Substitutions in a nanobody designed against a bacterial ABM domain-containing protein

The target was a bacterial ABM domain-containing protein: MIAIFVTFNIKLANLDQFMQASYGDAEGSVGNEPGCFRFDILKDKEVATRVHFYEVYKDQAAVDAHIKYPHYLNWRAEVEDYFENDPQITFMETAEFPIYSSDDLWMQQKHHMVSKIKS

The starting nanobody, numbered sequentially along its chain, was: QVQLVESGGGSVQAGGSLRLSCAASGSTSKIRIMGWFRQAPGKEREGVAALSTRGGSTYYANSVKGRFTVSLDNAKNTVYLQMNSLKPEDTALYYCAADRHSLYPNLSPELYDYWGQGTQVTVSA

This is the structural model for those sequences.
């Protein structure tokens, strides 16, 4: 799987708006994208206006699909002017564990989360 | 508005090299992603390579990985495509494109707002 970690520094005046828009993107990604297994919105413990995303996708095709969904495009259009500076993005792939696969755990978690979102 | 002008196309024998240039002008300060696309006769336009203008991130089609390199000269607002080990299958009209909104380099032509006129690359066996 592909993991993506994004760090945003957000203008103070726009932080609440950024958080609300980002909840919509996260919910849409996990709920409507078969290839998105995780989308966490994380607040920085030290810097109040710093927000991180931790995202997990099946493969590169799933990442490419994510940026075409309406929930992503709506988020992108709204948050363009909220950034204090350019986001920092790190792309990663899952490492295999000798005992179990993280991929299996994320697939099980996704099924549970989709059930909650659609209820 | 943004204008994109490609140059550096031409004819070369298989195994040869070419360097394409794309000069961007106009309202370029908000361009986040620049990409190269190509279209062979009778085929759909396909993504070749893209980069972030903010540094670090690149994306290559599998068919060109290890042979092509995308790079940026921010001072000149110019993106380059270095094409090495060219094959006849690389023969196409090559387009430069720009996207103001995406955070990720991508090879999805529908996400790009601005397009150049294209430059022809012909690779003979």
């Amino acid at each position: 799987m592909i993991a993506i970690f994004v760090t945003f520094n957000i203008k103070l005046a726009n932080l609440d708006q950024f958080m609300q828009a980002s909840y919509g993107d996260a919910e849409g990604s996990v709920g409507n994208e078969p290839g998105c297994f995780r989308f966490d919105i994380l607040k920085d413990k030290e810097v109040a206006t710093r927000v991180h995303f931790y995202e997990v996708y099946k493969d590169q095709a799933a990442v490419d699909a994510h940026i075409k969904y309406p929930h992503y495009l709506n988020w992108r259009a709204e948050v363009e002017d909220y950034f204090e500076n350019d986001p920092q993005i790190t792309f990663m792939e899952t490492a295999e564990f000798p005992i179990y696969s993280s991929d299996d755990l994320w697939m099980q978690q996704k099924h549970h989360m989709v059930s909650k979102i659609k209820s | 508005q943004v204008q994109l002008v490609e140059s550096g196309g031409g004819s070369v024998q298989a195994g040869g090299s070419l360097r394409l240039s794309c000069a961007a002008s106009g309202s370029t300060s908000k361009i986040r992603i620049m990409g190269w696309f190509r279209q062979a006769p009778g085929k759909e336009r396909e993504g070749v390579a893209a980069l972030s203008t903010r540094g670090g991130s690149t994306y290559y089609a599998n068919s060109v990985k290890g042979r092509f390199t995308v790079s940026l000269d921010n001072a000149k607002n110019t993106v380059y495509l270095q094409m090495n080990s060219l094959k006849p299958e690389d023969t196409a009209l090559y387009y430069c494109a720009a996207d103001r909104h995406s955070l990720y380099p991508n090879l999805s032509p529908e996400l790009y707002d601005y397009w150049g006129q294209g430059t022809q690359v012909t690779v003979s066996a």

Every structure and outcome here was predicted by computation, and none came from a binding measurement.

The first step made p.Ser57Asn in the nanobody's CDR2, where serine only grazed target Phe91. Predicted affinity was higher, and the variant became the incumbent, the design to build on and compare against. Asn57 packed against Phe91, probably because its longer side chain reached the ring more easily.

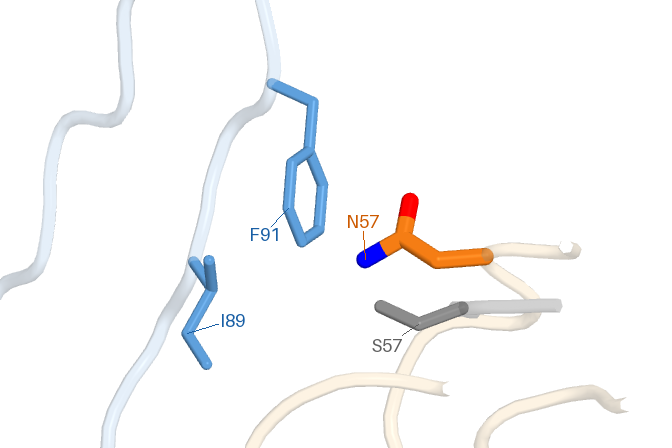
Substitution p.Ser57Asn near target Ile89 and Phe91, with the old side chain gray, the new one orange and target residues blue. Here and below, any dashes link polar atoms that lie close in one sampled model; the description keeps to bonds found in a majority of the models.

Next came p.Glu110Asp in CDR3, at a glutamate that formed a salt bridge with target Lys68. It was predicted to weaken binding and was dropped. The variant could not be placed reliably on the target. Aspartate keeps the charge but is one carbon shorter, so reach may have mattered.

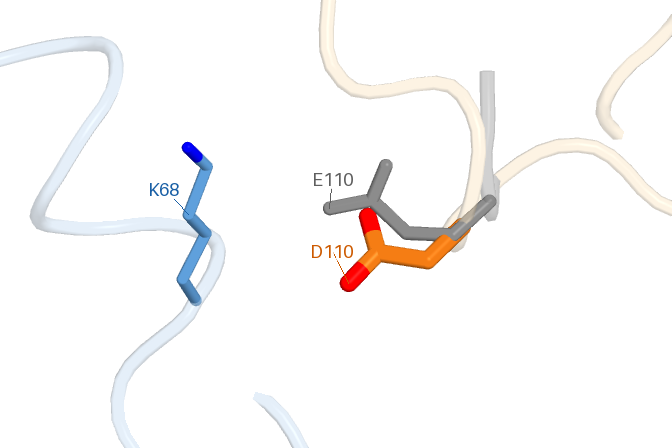
Substitution p.Glu110Asp beside target Lys68.

The third step paired p.Leu103Phe with p.Leu111Ile in CDR3. Leu103 had rested against target Trp75 and Arg76, and Leu111 against target Ile67. Predicted affinity was much lower, with no dependable binding geometry, and both leucines stayed. The replacements were still hydrophobic, suggesting a problem of shape at one or both sites.

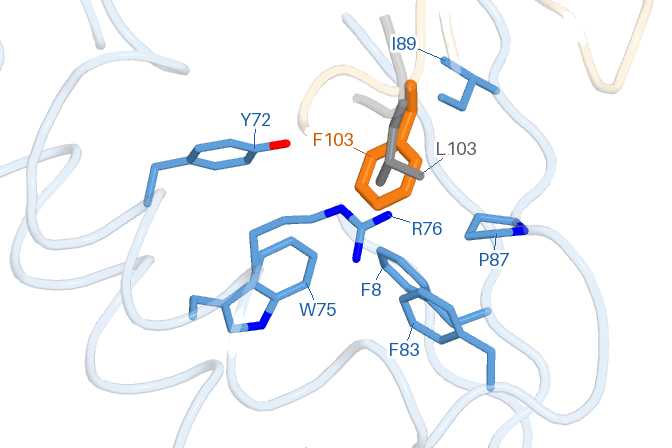
Substitution p.Leu103Phe among target Tyr72, Trp75, Arg76 and Pro87.

The fourth step combined p.Ser108Arg and p.Leu111Tyr, replacing a CDR3 serine hydrogen-bonded to target Lys68 and the leucine on target Ile67. The pair was predicted to weaken binding and was set aside. Its contacts were uncertain. Arginine might have repelled Lys68, or tyrosine might have crowded Ile67.

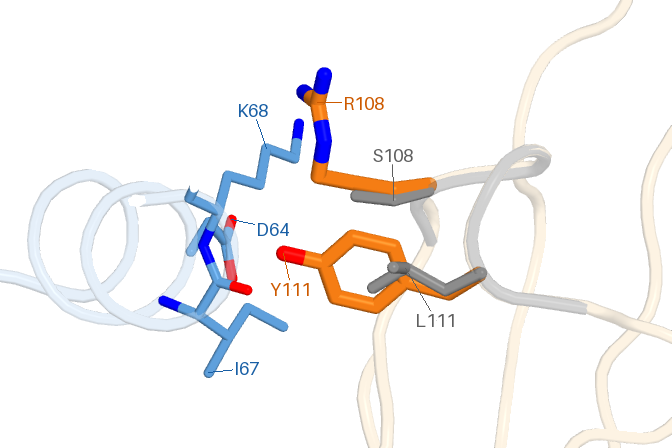
Substitutions p.Ser108Arg and p.Leu111Tyr, overlaid on the incumbent's pose near target Asp64, Ile67 and Lys68.

The fifth step tried p.His101Lys in CDR3, where histidine had a backbone hydrogen bond with target Arg76. Predicted affinity was about the same, so the incumbent stood. Lysine kept the bond, as might be expected of a contact made through the backbone.

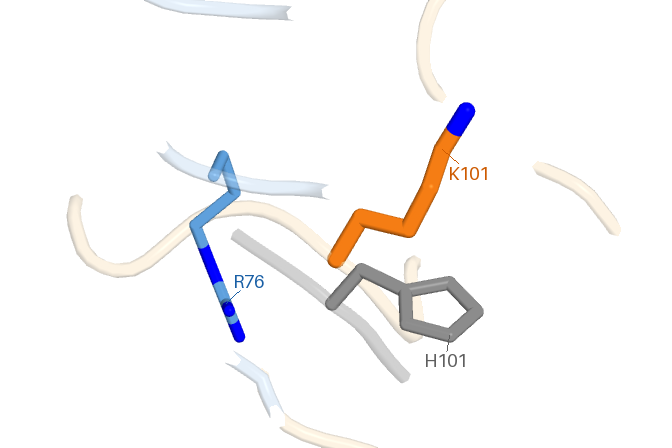
Substitution p.His101Lys beside target Arg76.

In CDR1, p.Arg32Gln replaced an arginine that formed a salt bridge with target Asp86 but also lay near the positive target Arg76. Predicted affinity was far lower, and arginine was retained. No trustworthy pose emerged. The attraction to Asp86 had probably outweighed any repulsion from Arg76.

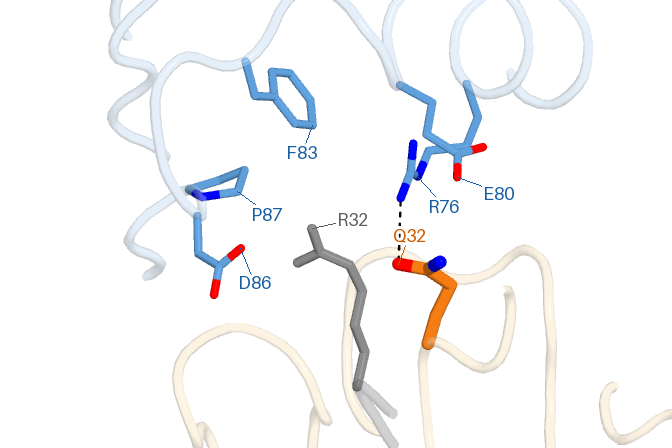
Substitution p.Arg32Gln near target Arg76, Glu80 and Asp86.

The seventh step was p.Tyr104Val in CDR3. The tyrosine sat among target Ile4, Val63, Ile67, Ile89 and Phe91, and hydrogen-bonded to target Glu55. The substitution was predicted to weaken binding greatly and was discarded. The complex was poorly defined, but valine was probably too small to fill this hydrophobic pocket between helix and strands.

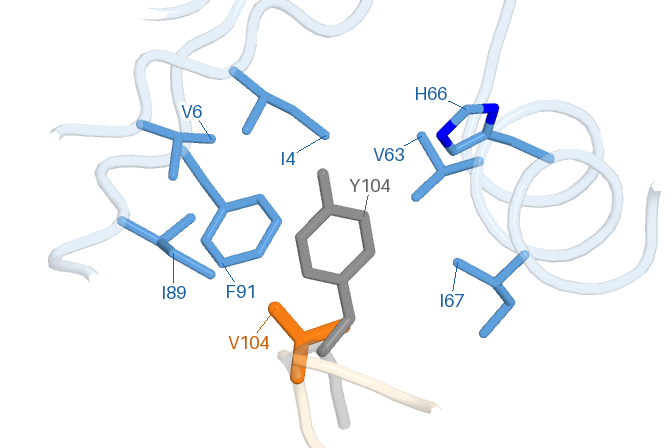
Substitution p.Tyr104Val among target Ile4, Val63, Ile67, Ile89 and Phe91.

The eighth step changed the same tyrosine with p.Tyr104Phe, and the leucine on target Ile67 with p.Leu111Met. Predicted affinity was higher, and both were carried forward. Phe104 kept the pocket contacts without the bond to Glu55, while Met111 only brushed Ile67. The ring apparently mattered more than its hydroxyl, although neither substitution could be credited alone.

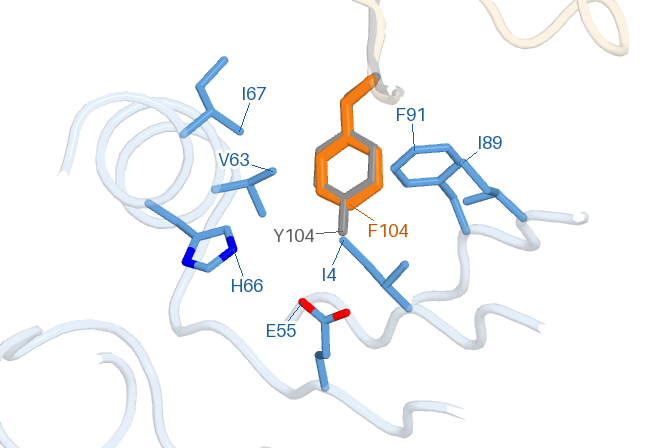
Substitution p.Tyr104Phe with target Ile4, Glu55, Val63, Ile67, Ile89 and Phe91.

The ninth step joined p.Arg32Gln to p.Leu103Met. Arg32, still near target Arg76, now had salt bridges with target Glu80 and Asp86, and Leu103 lay against target Trp75 and Arg76. The pair had lower predicted affinity and was not kept. Gln32 lost the bridges and only skimmed Arg76. Met103 held the leucine's contacts, added target Phe8, Pro87 and Ile89, and made a backbone hydrogen bond with target Tyr72. That packing may have partly offset the lost charge.

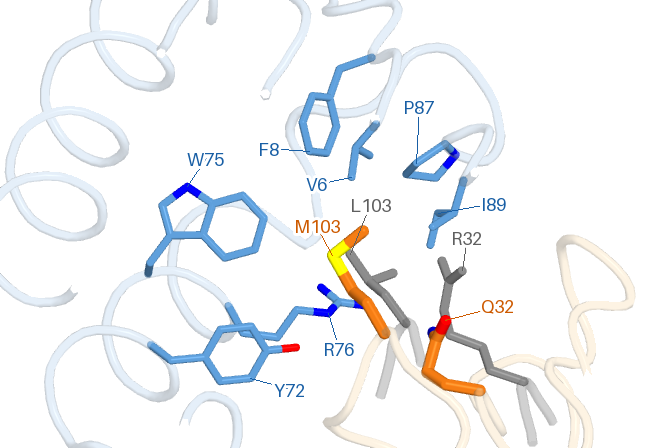
Substitutions p.Arg32Gln and p.Leu103Met near target Phe8, Tyr72, Trp75, Arg76, Pro87 and Ile89.

Then came p.Pro105Leu and p.Ser108Ile in CDR3, where proline leaned on target Phe91 and serine hydrogen-bonded to target Lys68. Together they were predicted to weaken binding sharply, and the incumbent remained. With no reliable pose, the cause was open: losing proline may have loosened the loop, and isoleucine had no hydroxyl to offer Lys68.

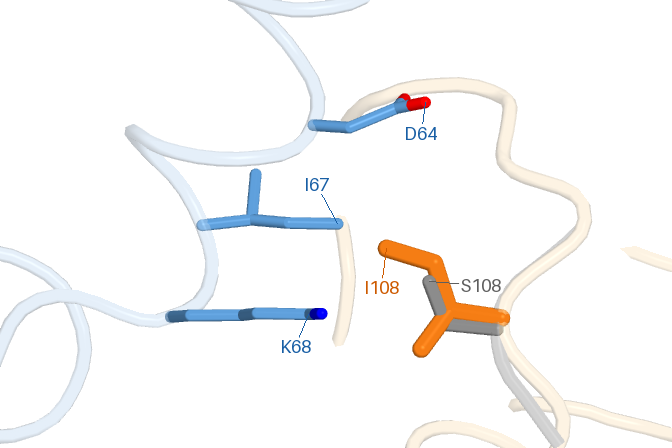
Substitution p.Ser108Ile near target Asp64, Ile67 and Lys68.

The eleventh step made p.Tyr59His and p.Leu103Met. Tyr59, in CDR2, packed against target Gln60 and Asp64 and hydrogen-bonded to the latter, while Leu103 touched target Trp75 and Arg76. Predicted affinity was much lower, and both were dropped. The binding mode was unclear. Since Met103 had packed well earlier, the smaller ring at 59 was a plausible cause, though it was not tested alone.

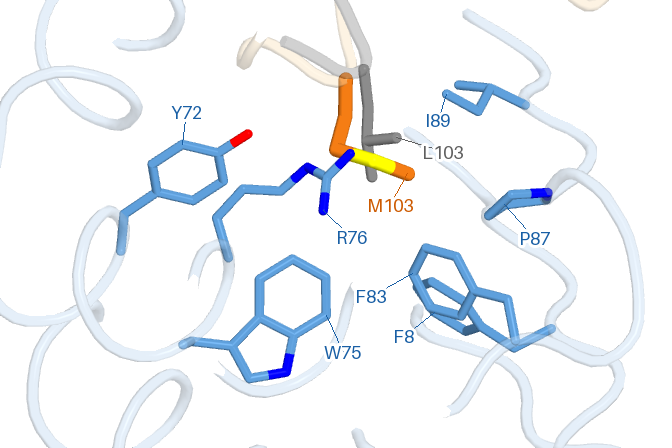
Substitution p.Leu103Met among target Phe8, Tyr72, Trp75 and Arg76.

The twelfth step introduced p.Asp99Glu and p.Ser102Thr at CDR3 positions that had no consistent contact with the target. They were predicted to strengthen binding, and both entered the incumbent. Thr102 packed against target Ile67 and Tyr72, and the nanobody's Leu103 gained a backbone hydrogen bond with Tyr72. Threonine's extra methyl group may have helped seat the loop. Glu99 still made no lasting contact, but could have acted indirectly.

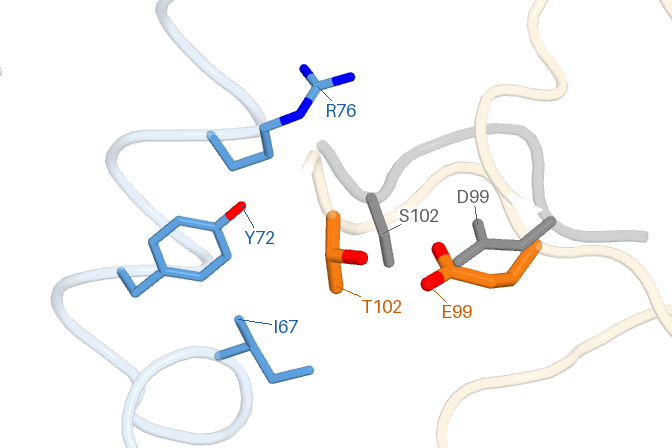
Substitutions p.Asp99Glu and p.Ser102Thr with target Ile67, Tyr72 and Arg76.

On this background came p.His101Lys, with the histidine now only lightly touching target Tyr72, Leu73 and Arg76. Predicted affinity was higher, and lysine was kept. It touched the same residues just as lightly, so the contacts did not explain why a previously neutral substitution now helped.

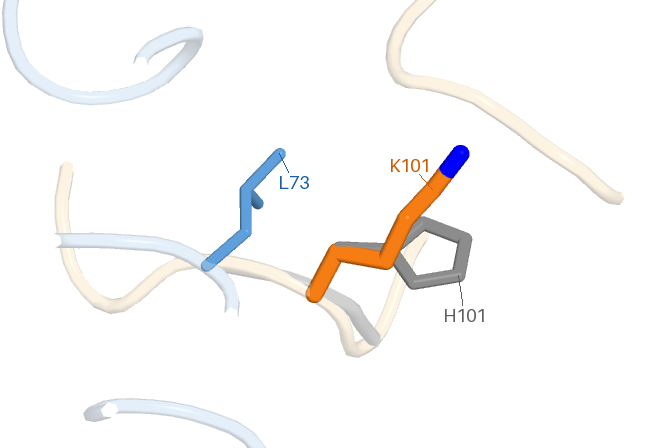
Substitution p.His101Lys beside target Leu73.

The fourteenth step, p.Met111Asp, replaced a methionine that grazed target Ile67, Lys68 and Leu73. It was predicted to weaken binding greatly, so methionine stayed. Asp111 made faint contact with Ile67 and Lys68 but no salt bridge. An unpaired charge beside a hydrophobic surface may have been costly.

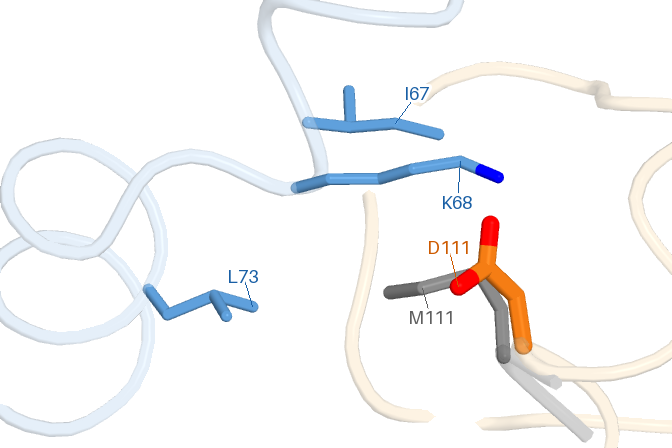
Substitution p.Met111Asp near target Ile67, Lys68 and Leu73.

Next, p.Asn106Glu changed a CDR3 asparagine that rested on target Ile67. Predicted affinity was far lower, and the incumbent held. Glu106 packed against target Asp64 and Ile67, and the nanobody's Met111 gained packing against target Lys68. Repulsion between Glu106 and Asp64 probably outweighed the added contact.

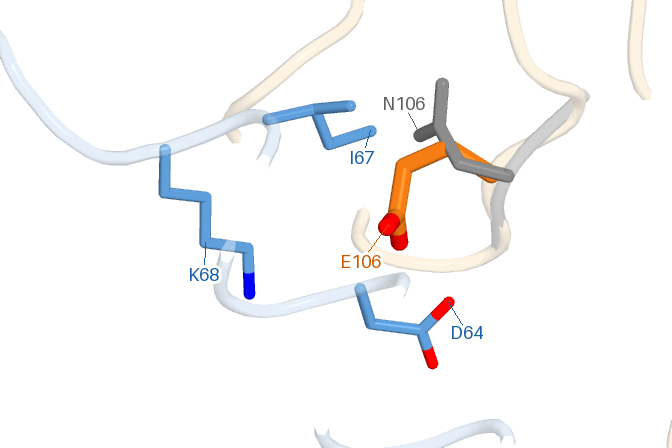
Substitution p.Asn106Glu near target Asp64, Ile67 and Lys68.

The sixteenth step combined p.Asn106Trp and p.Glu110Asp, altering the asparagine on target Ile67 and the glutamate paired with target Lys68. They were predicted to weaken binding substantially and were discarded. No convincing complex was obtained. Asp110 had been unfavorable alone in an earlier design, and tryptophan's bulk may have added to the penalty.

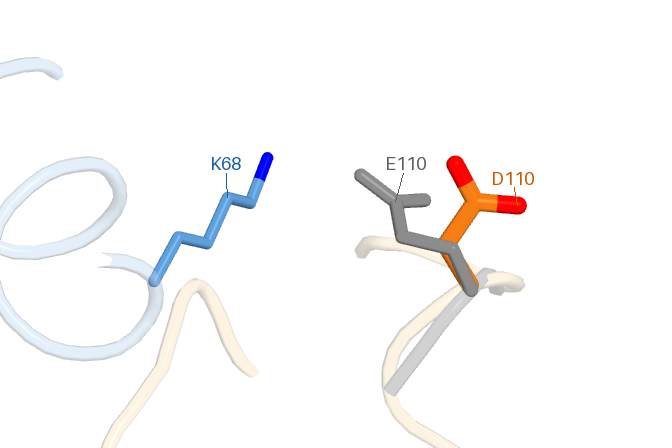
Substitution p.Glu110Asp, overlaid on the incumbent's pose beside target Lys68.

The best design was the incumbent from the thirteenth step, carrying p.Ser57Asn, p.Asp99Glu, p.His101Lys, p.Ser102Thr, p.Tyr104Phe and p.Leu111Met. Its predicted affinity was much higher than the starting nanobody's, and its interface was modelled with confidence.

Its sequence was: QVQLVESGGGSVQAGGSLRLSCAASGSTSKIRIMGWFRQAPGKEREGVAALSTRGGNTYYANSVKGRFTVSLDNAKNTVYLQMNSLKPEDTALYYCAAERKTLFPNLSPEMYDYWGQGTQVTVSA

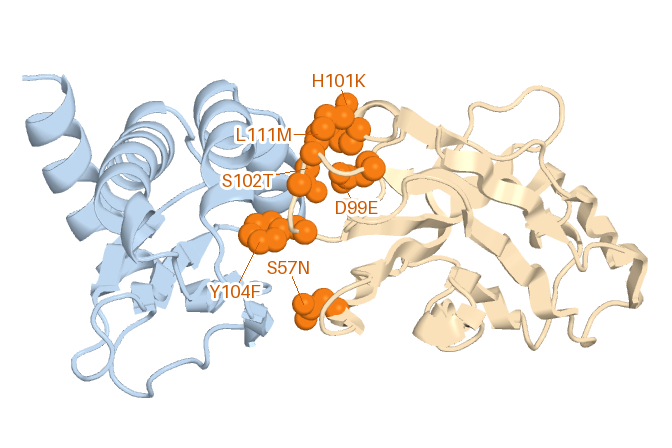
The whole final complex, with the target pale blue, the nanobody pale orange and the side chains that differ from the start as orange spheres.

Against this target, the predictions favored an aromatic ring at nanobody position 104, in the pocket lined by target Ile4, Val63, Ile67, Ile89 and Phe91. Around it, the preferred design had modestly sized side chains: Thr102 on target Ile67 and Tyr72, Leu103 on target Trp75 and Arg76, Asn106 on target Ile67, and Pro105 and Asn57 on target Phe91. Asn57 also hydrogen-bonded to the backbone of target Ile89, and Tyr59 to target Asp64.

They also favored complementary charges, with the nanobody's Lys30 facing target Asp81, its Arg32 facing target Glu80 and Asp86, and its Arg54 facing target Asp86. Target Lys68 was met by a hydrogen bond from Ser108 and a salt bridge from Glu110. The clearest things to avoid in the nanobody, each predicted to weaken binding on its own, were a small side chain at 104, loss of the positive charge at 32, a shorter acid at 110, and a negative charge at 106 or 111.